The target is a DUF3782 domain-containing protein from Pseudomonadota.

Target sequence: MTTATEISWDDLKAMILGLAEQSKETDRRMQETDRRIRALERQLGRLGNRLGQFVQDMVEPAVVRLFQEQGIPVHRVMPNVRARDDAGQTVMEIDLLVINGDHAIAVECKSRLTTDDVDEHLERLACFKAAFPEFADKLLHGAVAAMGAPDEVVRYAEKQGLYVLVQADDDVVVCNQPGFTPRTW

Starting minibinder: SELTRAERFSIFAFEILREYKDIAEDFLRKNPDLSEEDRDRARNLYYDYRDDMSEVFGEEAVEDFLSR

In silico complex, binder last:
């Protein structure tokens, strides 16, 4: 018989087993909650993709005009271009790719442009020719386009050598300062 | 008459804003066992989109739309 001041080995074992069972149930509930929130994220993400496609449709004519103003004929405009590995996994996606025989512009389109978006696109451009070896002979330039962008983000993107296109009134316009020379990747 | 491209964008963006709000609120209602931390994770999906639209269209335009 266990006195009130002593804990038997059986009592201790039962408490340890109870704590272990409670821990397993807590982990299971957290995993279920994470799965539900991820499903919400996917649902909202699909909705946000519809807006993103609308933005791309608004940006495309402005990118074509940019090429034409540079005296570069536009031969192809390719939306949503994907590179896949041998397993079929997407390794890169380009929102808009504008091409002629010698030149390419890879464009990232956003509703609102952030410095993180610019940095991600710079990384994408650095990897572009590895992902799309069929375009490795092109003079590759980069652009970011947005319906809204803070001035500091526009200047940052320009400093990195990107064309910057932003909505103004009823159009999307090139915001780069006079004398801008795009980086070639 | 015909809507401009900017007008079509704003209408579409605000329709999506309302859908984000409705979907997030429905999710929170259907999952009453969430911790406050997990509720905030779900709310922030809506707030992040709303903040983006406020940067594009201005806070007054977004608030006016949501008040309807």
């Amino acid at each position: 018989m266990t006195t009130a001041t002593e804990i038997s080995w059986d009592d201790l074992k039962a408490m340890i087993l109870g704590l272990a069972e409670q821990s397993k149930e807590t982990d299971r509930r957290m995993q279920e909650t994470d799965r539900r929130i991820r499903a919400l994220e996917r649902q909202l993400g699909r909705l946000g993709n519809r807006l993103g496609q609308f933005v791309q449709d608004m940006v495309e004519p402005a990118v074509v005009r940019l090429f034409q103003e540079q005296g570069i004929p536009v031969h192809r405009v390719m939306p949503n271009v994907r590179a896949r590995d041998d397993a079929g996994q997407t390794v890169m996606e380009i929102d808009l790719l504008v091409i002629n025989g010698d030149h390419a512009i890879a464009v990232e389109c956003k509703s609102r442009l952030t410095t993180d978006d610019v940095d991600e696109h710079l990384e994408r451009l650095a990897c572009f020719k590895a992902a799309f070896p069929e375009f490795a002979d092109k003079l590759l330039h980069g652009a970011v386009a947005a319906m809204g962008a803070p001035d500091e983000v526009v200047r940052y993107a320009e400093k990195q050598g990107l064309y910057v296109l932003v909505q103004a009134d009823d159009d999307v316009v090139v915001c780069n300062q006079p004398g801008f020379t795009p980086r070639t990747w | 008459s015909e809507l401009t491209r900017a007008e079509r964008f704003s209408i579409f963006a605000f329709e999506i804003l309302r859908e984000y709000k409705d979907i997030a609120e429905d999710f929170l209602r259907k999952n009453p066992d969430l911790s406050e931390e997990d509720r905030d994770r779900a709310r922030n999906l809506y707030y992040d989109y709303r903040d983006d639209m406020s940067e594009v269209f201005g806070e007054e335009a977004v608030e006016d739309f949501l008040s309807r």

Every structure here is computed rather than measured, and each gain or loss in binding reflects how a prediction rates that variant's interface.

We begin with Phe9Ser/Glu55Asp, which is expected to bind about as well as the starting design, our first parent. In the binder's first helix, Phe9 lies against the target's Leu51, Phe54, Val55, Met58 and Met147. Serine keeps only Phe54 but adds a hydrogen bond to Gln167. In the second helix, Asp55 preserves the salt bridge to the target's Arg112. The parent stays.

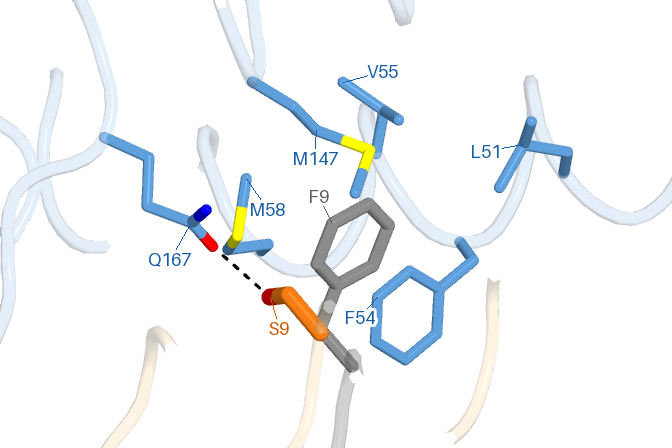
Phe9Ser near the target's Phe54, Met147 and Gln167, with the old side chain gray, the new one orange and target residues blue. Each close-up shows one of several predicted models, with close polar atoms joined by dashes; a bond that most other predictions lack is treated as absent in the text.

Next comes Asn31Leu/Glu55Lys, expected to be a far weaker binder. It has no reliable docked structure, so we reason from the parent. Leucine cannot make the hydrogen bond from loop residue Asn31 to the target's Arg36, and lysine brings a positive charge toward Arg112. Either could be responsible.

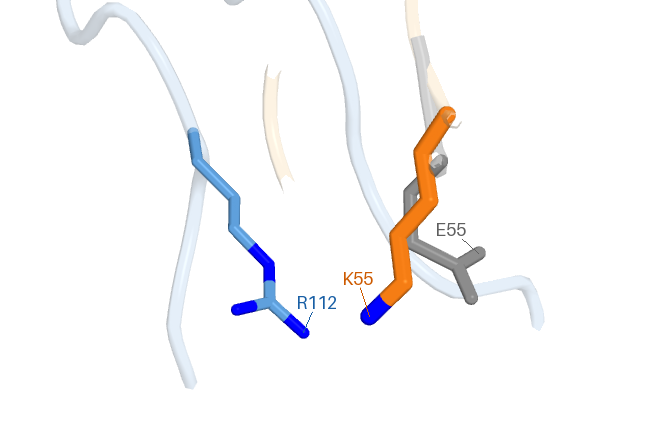
Glu55Lys beside the target's Arg112.

With Ile23Arg/Ala24Met, both in the first helix, we expect a stronger binder. Ile23 touches the target's Gln43 and Leu44, whereas arginine keeps only Leu44, and position 24 makes no consistent contact before or after. The contacts don't explain the gain, but this becomes the parent.

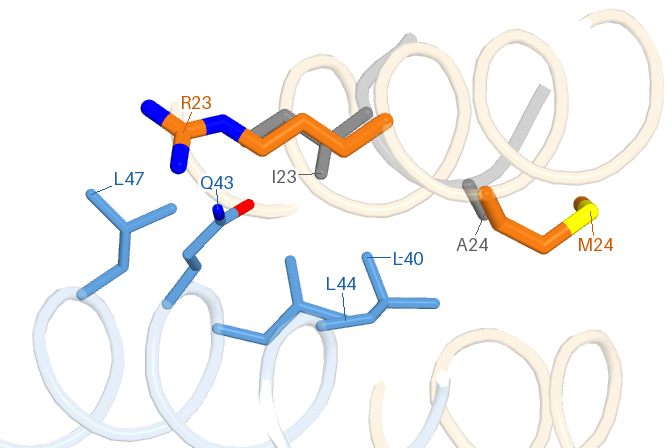
Ile23Arg/Ala24Met with the target's Leu40, Gln43, Leu44 and Leu47.

Leu34Thr/Arg41Tyr is predicted to bind much more weakly and cannot be placed with confidence. In the parent, Leu34 in the loop touches the target's Thr33, while Arg41 in the second helix pairs with Asp34 and leans on Ile37. Losing that charge pair or the loop's hydrophobic side chain might matter.

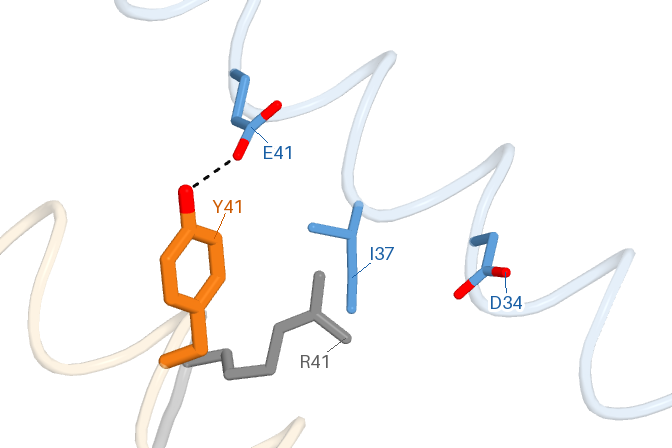
Arg41Tyr near the target's Asp34, Ile37 and Glu41.

Round five, Arg23Leu/Tyr49Trp, gives an expected weaker binder. Leu23 adds the target's Gln43 and Leu47 to its Leu44 contact, and Trp49, in the second helix, adds Gly48 to Leu51. Elsewhere, though, the binder's Ile16 loses Leu51 and its Asp52 loses Arg112. Extra local packing may come at the expense of the wider fit.

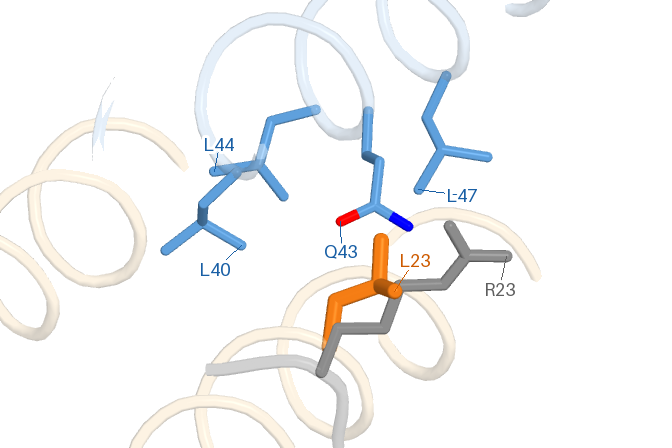
Arg23Leu with the target's Leu40, Gln43, Leu44 and Leu47.

For Ile16Tyr/Tyr47Glu, the expectation is a far weaker binder, with no dependable pose. Ile16, midway along the first helix, rests against the target's Leu47 and Leu51, where a large ring may fit poorly. The binder's Tyr47 has no regular target contact, though replacing it could affect the fold.

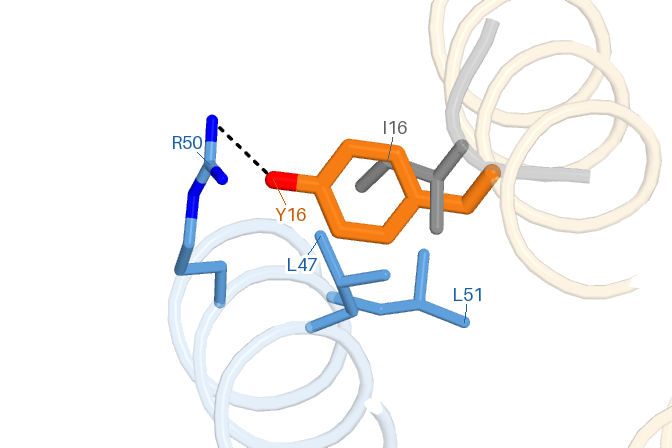
Ile16Tyr by the target's Leu47, Arg50 and Leu51.

Arg5Glu/Ile16Arg is also expected to be much weaker, and its docking is uncertain. Arg5, at the start of the first helix, touches the target's Met58 in the parent, and glutamate reverses its charge. Arginine at 16 would put a charge against the target's leucines and near its Arg50, a plausible cost.

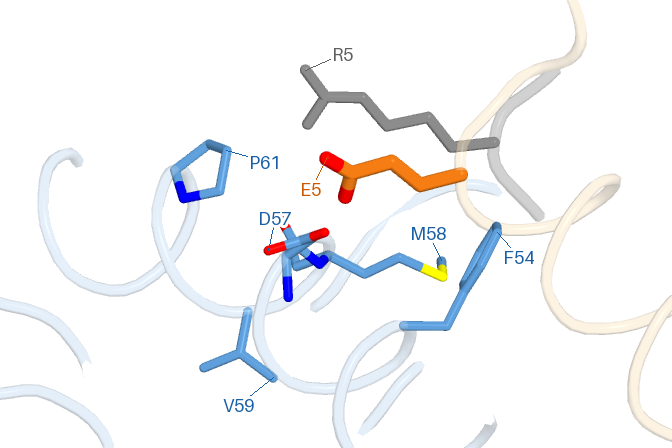
Arg5Glu laid onto the earlier design's pose, near the target's Phe54, Asp57 and Met58.

Phe12Arg/Arg23Val should be a weaker binder, according to the prediction. Phe12, in the first helix, covers the target's Arg50, Leu51 and Phe54. Arginine retains Phe54 but loses Leu51 and sits close to Arg50, which may repel it. Val23 touches the target's Gln43 and Leu44, much as the original isoleucine does. We keep the parent.

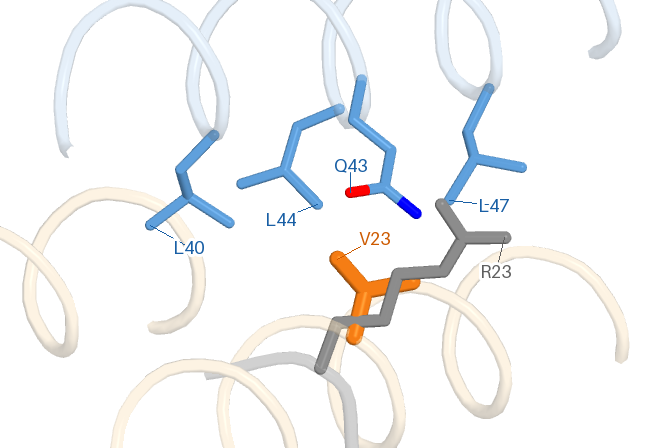
Arg23Val with the target's Leu40, Gln43, Leu44 and Leu47.

Arg5Tyr/Met53Asn leaves expected binding essentially unchanged. Tyr5 keeps the target's Met58, adds Val172 and hydrogen-bonds through its backbone to Asp170. In the second helix, Met53 only grazes the target's Leu51, and asparagine makes no lasting contact. The binder's Ile16 and Tyr49 also lose Leu51, perhaps offsetting the gains. The parent stands.

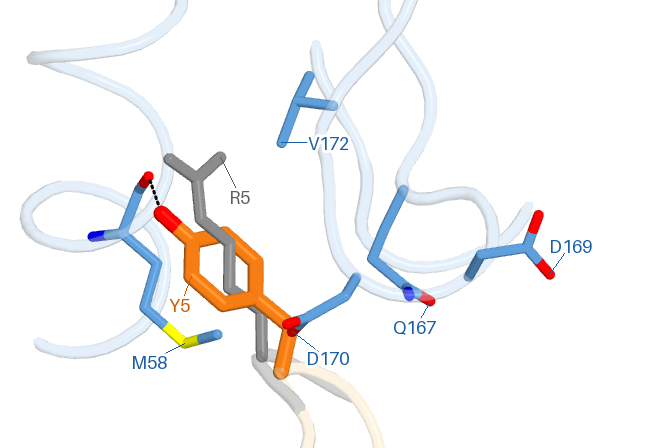
Arg5Tyr near the target's Met58, Asp170 and Val172, with the old binder laid onto the new pose.

In round ten, Ile16Arg/Glu55Gln is expected to be a far weaker binder, without a trustworthy pose. Arginine again replaces the hydrophobic contact with the target's Leu47 and Leu51, while glutamine removes a negative charge beside Arg112. Recurring losses point toward position 16, although it never changes alone.

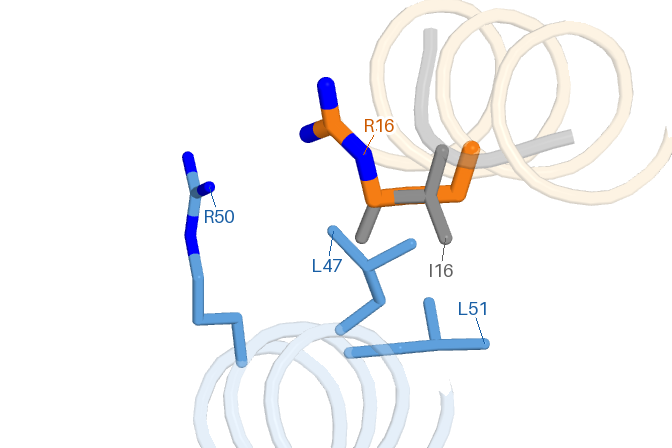
Ile16Arg by the target's Leu47, Arg50 and Leu51.

Now Phe9Lys/Glu19Phe, where predicted binding falls sharply and no convincing complex forms. Glu19, in the first helix, touches the target's Leu47 and in some models pairs with Arg50, which phenylalanine cannot do. Since serine is tolerated at 9, any harm there probably comes from putting a charge into the target's hydrophobic patch, more than from losing the ring.

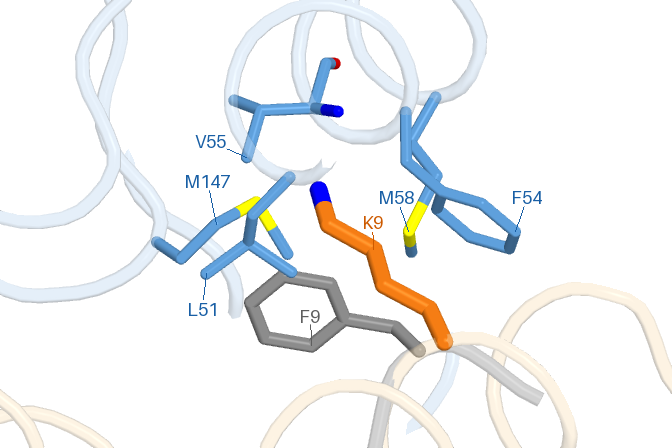
Phe9Lys laid onto the earlier design's pose, among the target's Leu51, Phe54, Val55, Met58 and Met147.

Tyr20Met/Val56Leu is expected to be a stronger binder. In the first helix, Met20 gives up tyrosine's hydrogen bond to the target's Leu44 backbone but still contacts Leu44 and Leu47. In the second, the longer Leu56 reaches beyond Met147 to Arg112 and Gly148. The binder's Glu19 also pairs with Arg50. Better hydrophobic fit may outweigh the lost bond, and both changes carry forward.

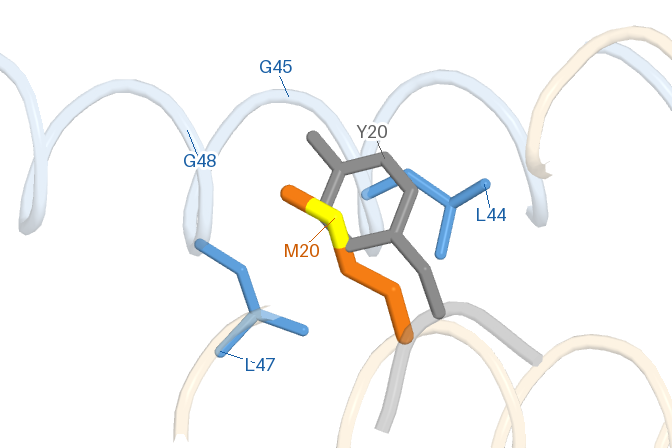
Tyr20Met against the target's Leu44, Gly45, Leu47 and Gly48.

We expect Arg5Lys/Arg41Trp to be neither stronger nor weaker than this new parent, which stays. Lys5 keeps the target's Met58 and a backbone hydrogen bond to Asp170, but loses the bond to Gln167. Trp41 lies against Asp34 and Ile37 without a salt bridge. That bridge therefore looks dispensable, turning suspicion in round four toward Leu34Thr, though tyrosine could behave differently from tryptophan.

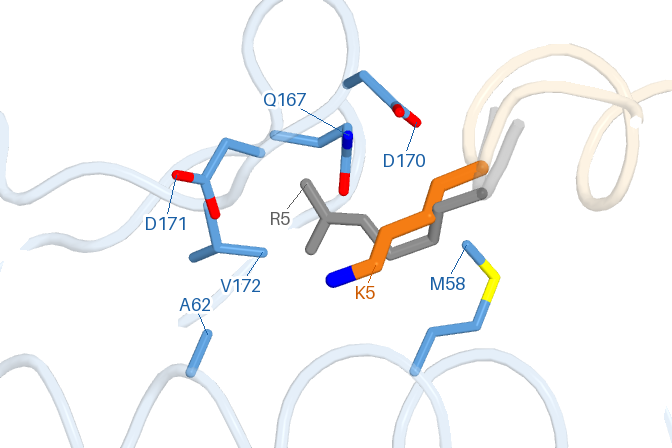
Arg5Lys near the target's Met58, Gln167, Asp170 and Asp171.

A much weaker binder is expected from Ala42Arg/Glu55Leu, whose placement is unresolved. Ala42, in the second helix, just brushes the target's Leu40 and may have little room to grow. Leucine at 55 removes the acid that pairs with the target's Arg112.

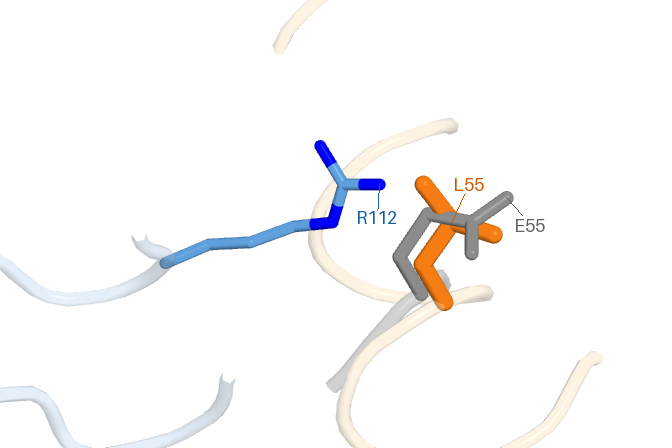
Glu55Leu laid onto the earlier design's pose, beside the target's Arg112.

Round fifteen brings Phe27Leu/Asp48Pro and an expected stronger binder. Late in the first helix, Leu27 keeps the target's Arg36 and Leu40 but releases Ile37. Around it, the binder's Met24 now reaches Leu40, Asn31 lies against Arg36 and Leu34 meets Thr33, so the smaller side chain may let this end settle closer. Position 48 stays clear of the target, though proline could reshape the second helix. The pair enters the parent.

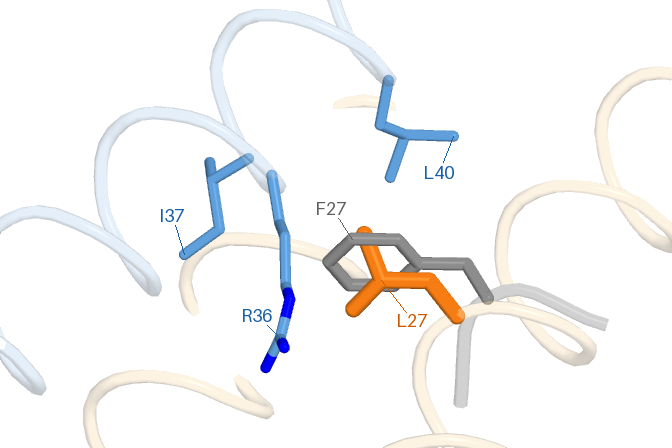
Phe27Leu with the target's Arg36, Ile37 and Leu40.

Tyr49Ile/Asp52Glu, both in the second helix, is expected to be a weaker binder. Tyr49 now rests on the target's Leu44, a contact isoleucine loses. Asp52 forms a salt bridge with Arg112, which the longer glutamate scarcely touches. The binder's Glu55 picks up that bridge, apparently without making up the loss.

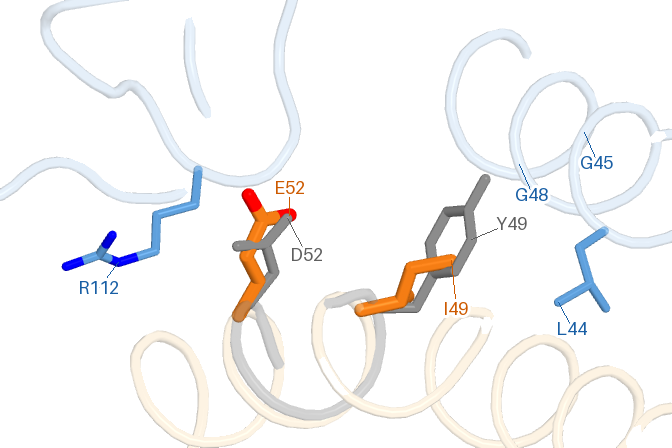
Tyr49Ile/Asp52Glu near the target's Leu44, Gly48 and Arg112.

For Glu2Pro/Glu37Ala, expected binding holds level. Neither position, one at the binder's N-terminus and one in its second helix, consistently touches the target before or after, which fits that result. The parent is retained.

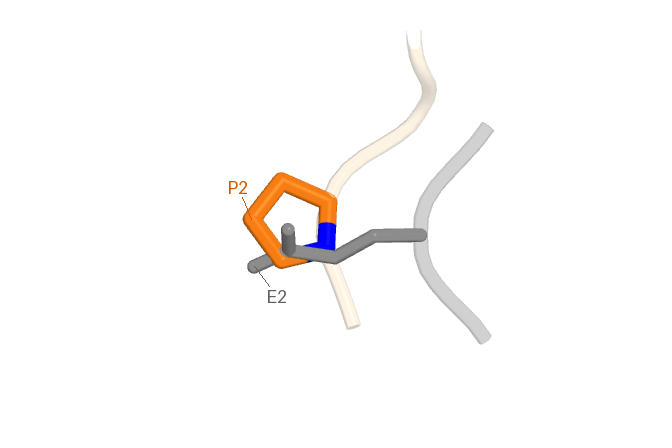
Glu2Pro, with no target residue close enough to draw.

Asn31Tyr/Ala42Leu is expected to be a far weaker binder, and the model finds no secure pose. Tyrosine replaces the compact asparagine that hydrogen-bonds to the target's Arg36, and leucine adds bulk near Leu40. Both positions figure in earlier large losses, so we cannot separate their effects.

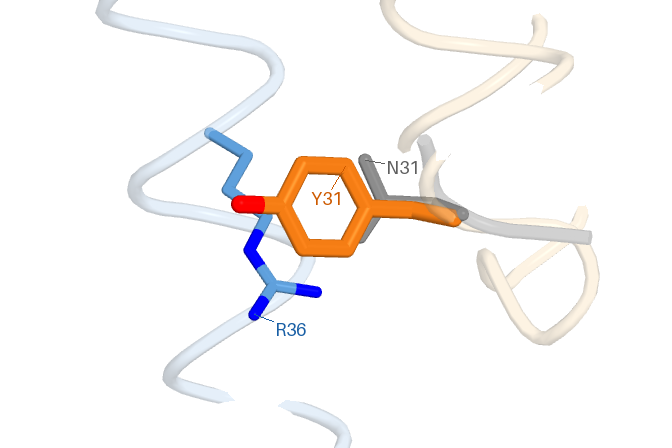
Asn31Tyr laid onto the earlier design's pose, beside the target's Arg36.

The best design is therefore the one from round fifteen, carrying Tyr20Met/Ile23Arg/Ala24Met/Phe27Leu/Asp48Pro/Val56Leu. Its interface is modelled with confidence, and it is expected to be a far stronger binder than the start.

Final sequence: SELTRAERFSIFAFEILREMKDRMEDLLRKNPDLSEEDRDRARNLYYPYRDDMSELFGEEAVEDFLSR

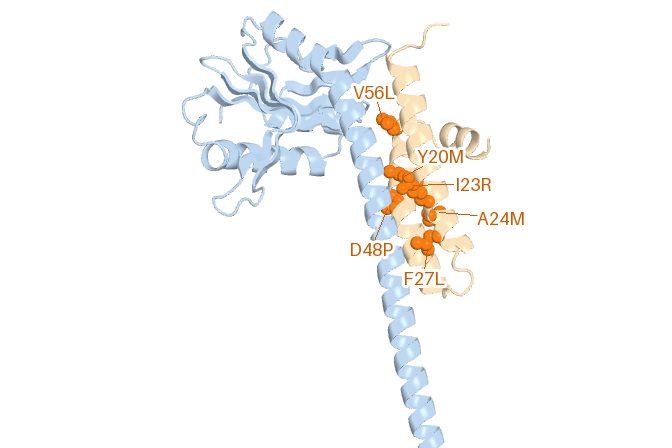
The final complex, with the target pale blue, the binder pale orange and side chains that differ from the start as orange spheres.

So what does this target want? Remembering that the changes all come in pairs, the predictions favor a hydrophobic face along its helical stretch from Ile37 to Met58. The binder supplies Phe9, Phe12 and Ile16 around the target's Leu51, Phe54 and Met58, then Met20, Met24, Leu27, Leu45 and Tyr49 along Leu47, Leu44 and Leu40. Its Leu56 reaches the target's loops at Arg112 and Gly148. Fit seems to matter more than size, since the best design has traded aromatics at 20 and 27 for slimmer side chains.

Around that face, the predictions favor polar partners for the target's arginines: Asn31 for Arg36, Glu19 for Arg50, and Asp52 with an acid at 55 for Arg112. Binder positions 5 and 41 tolerate some variety, and Arg23 is worth keeping although its contacts don't show why. They disfavor positive charge at binder positions 9, 12 and 16, a large ring at 16, bulk at 42, hydrophobic replacements for Asn31 and loss of the negative charge at 55.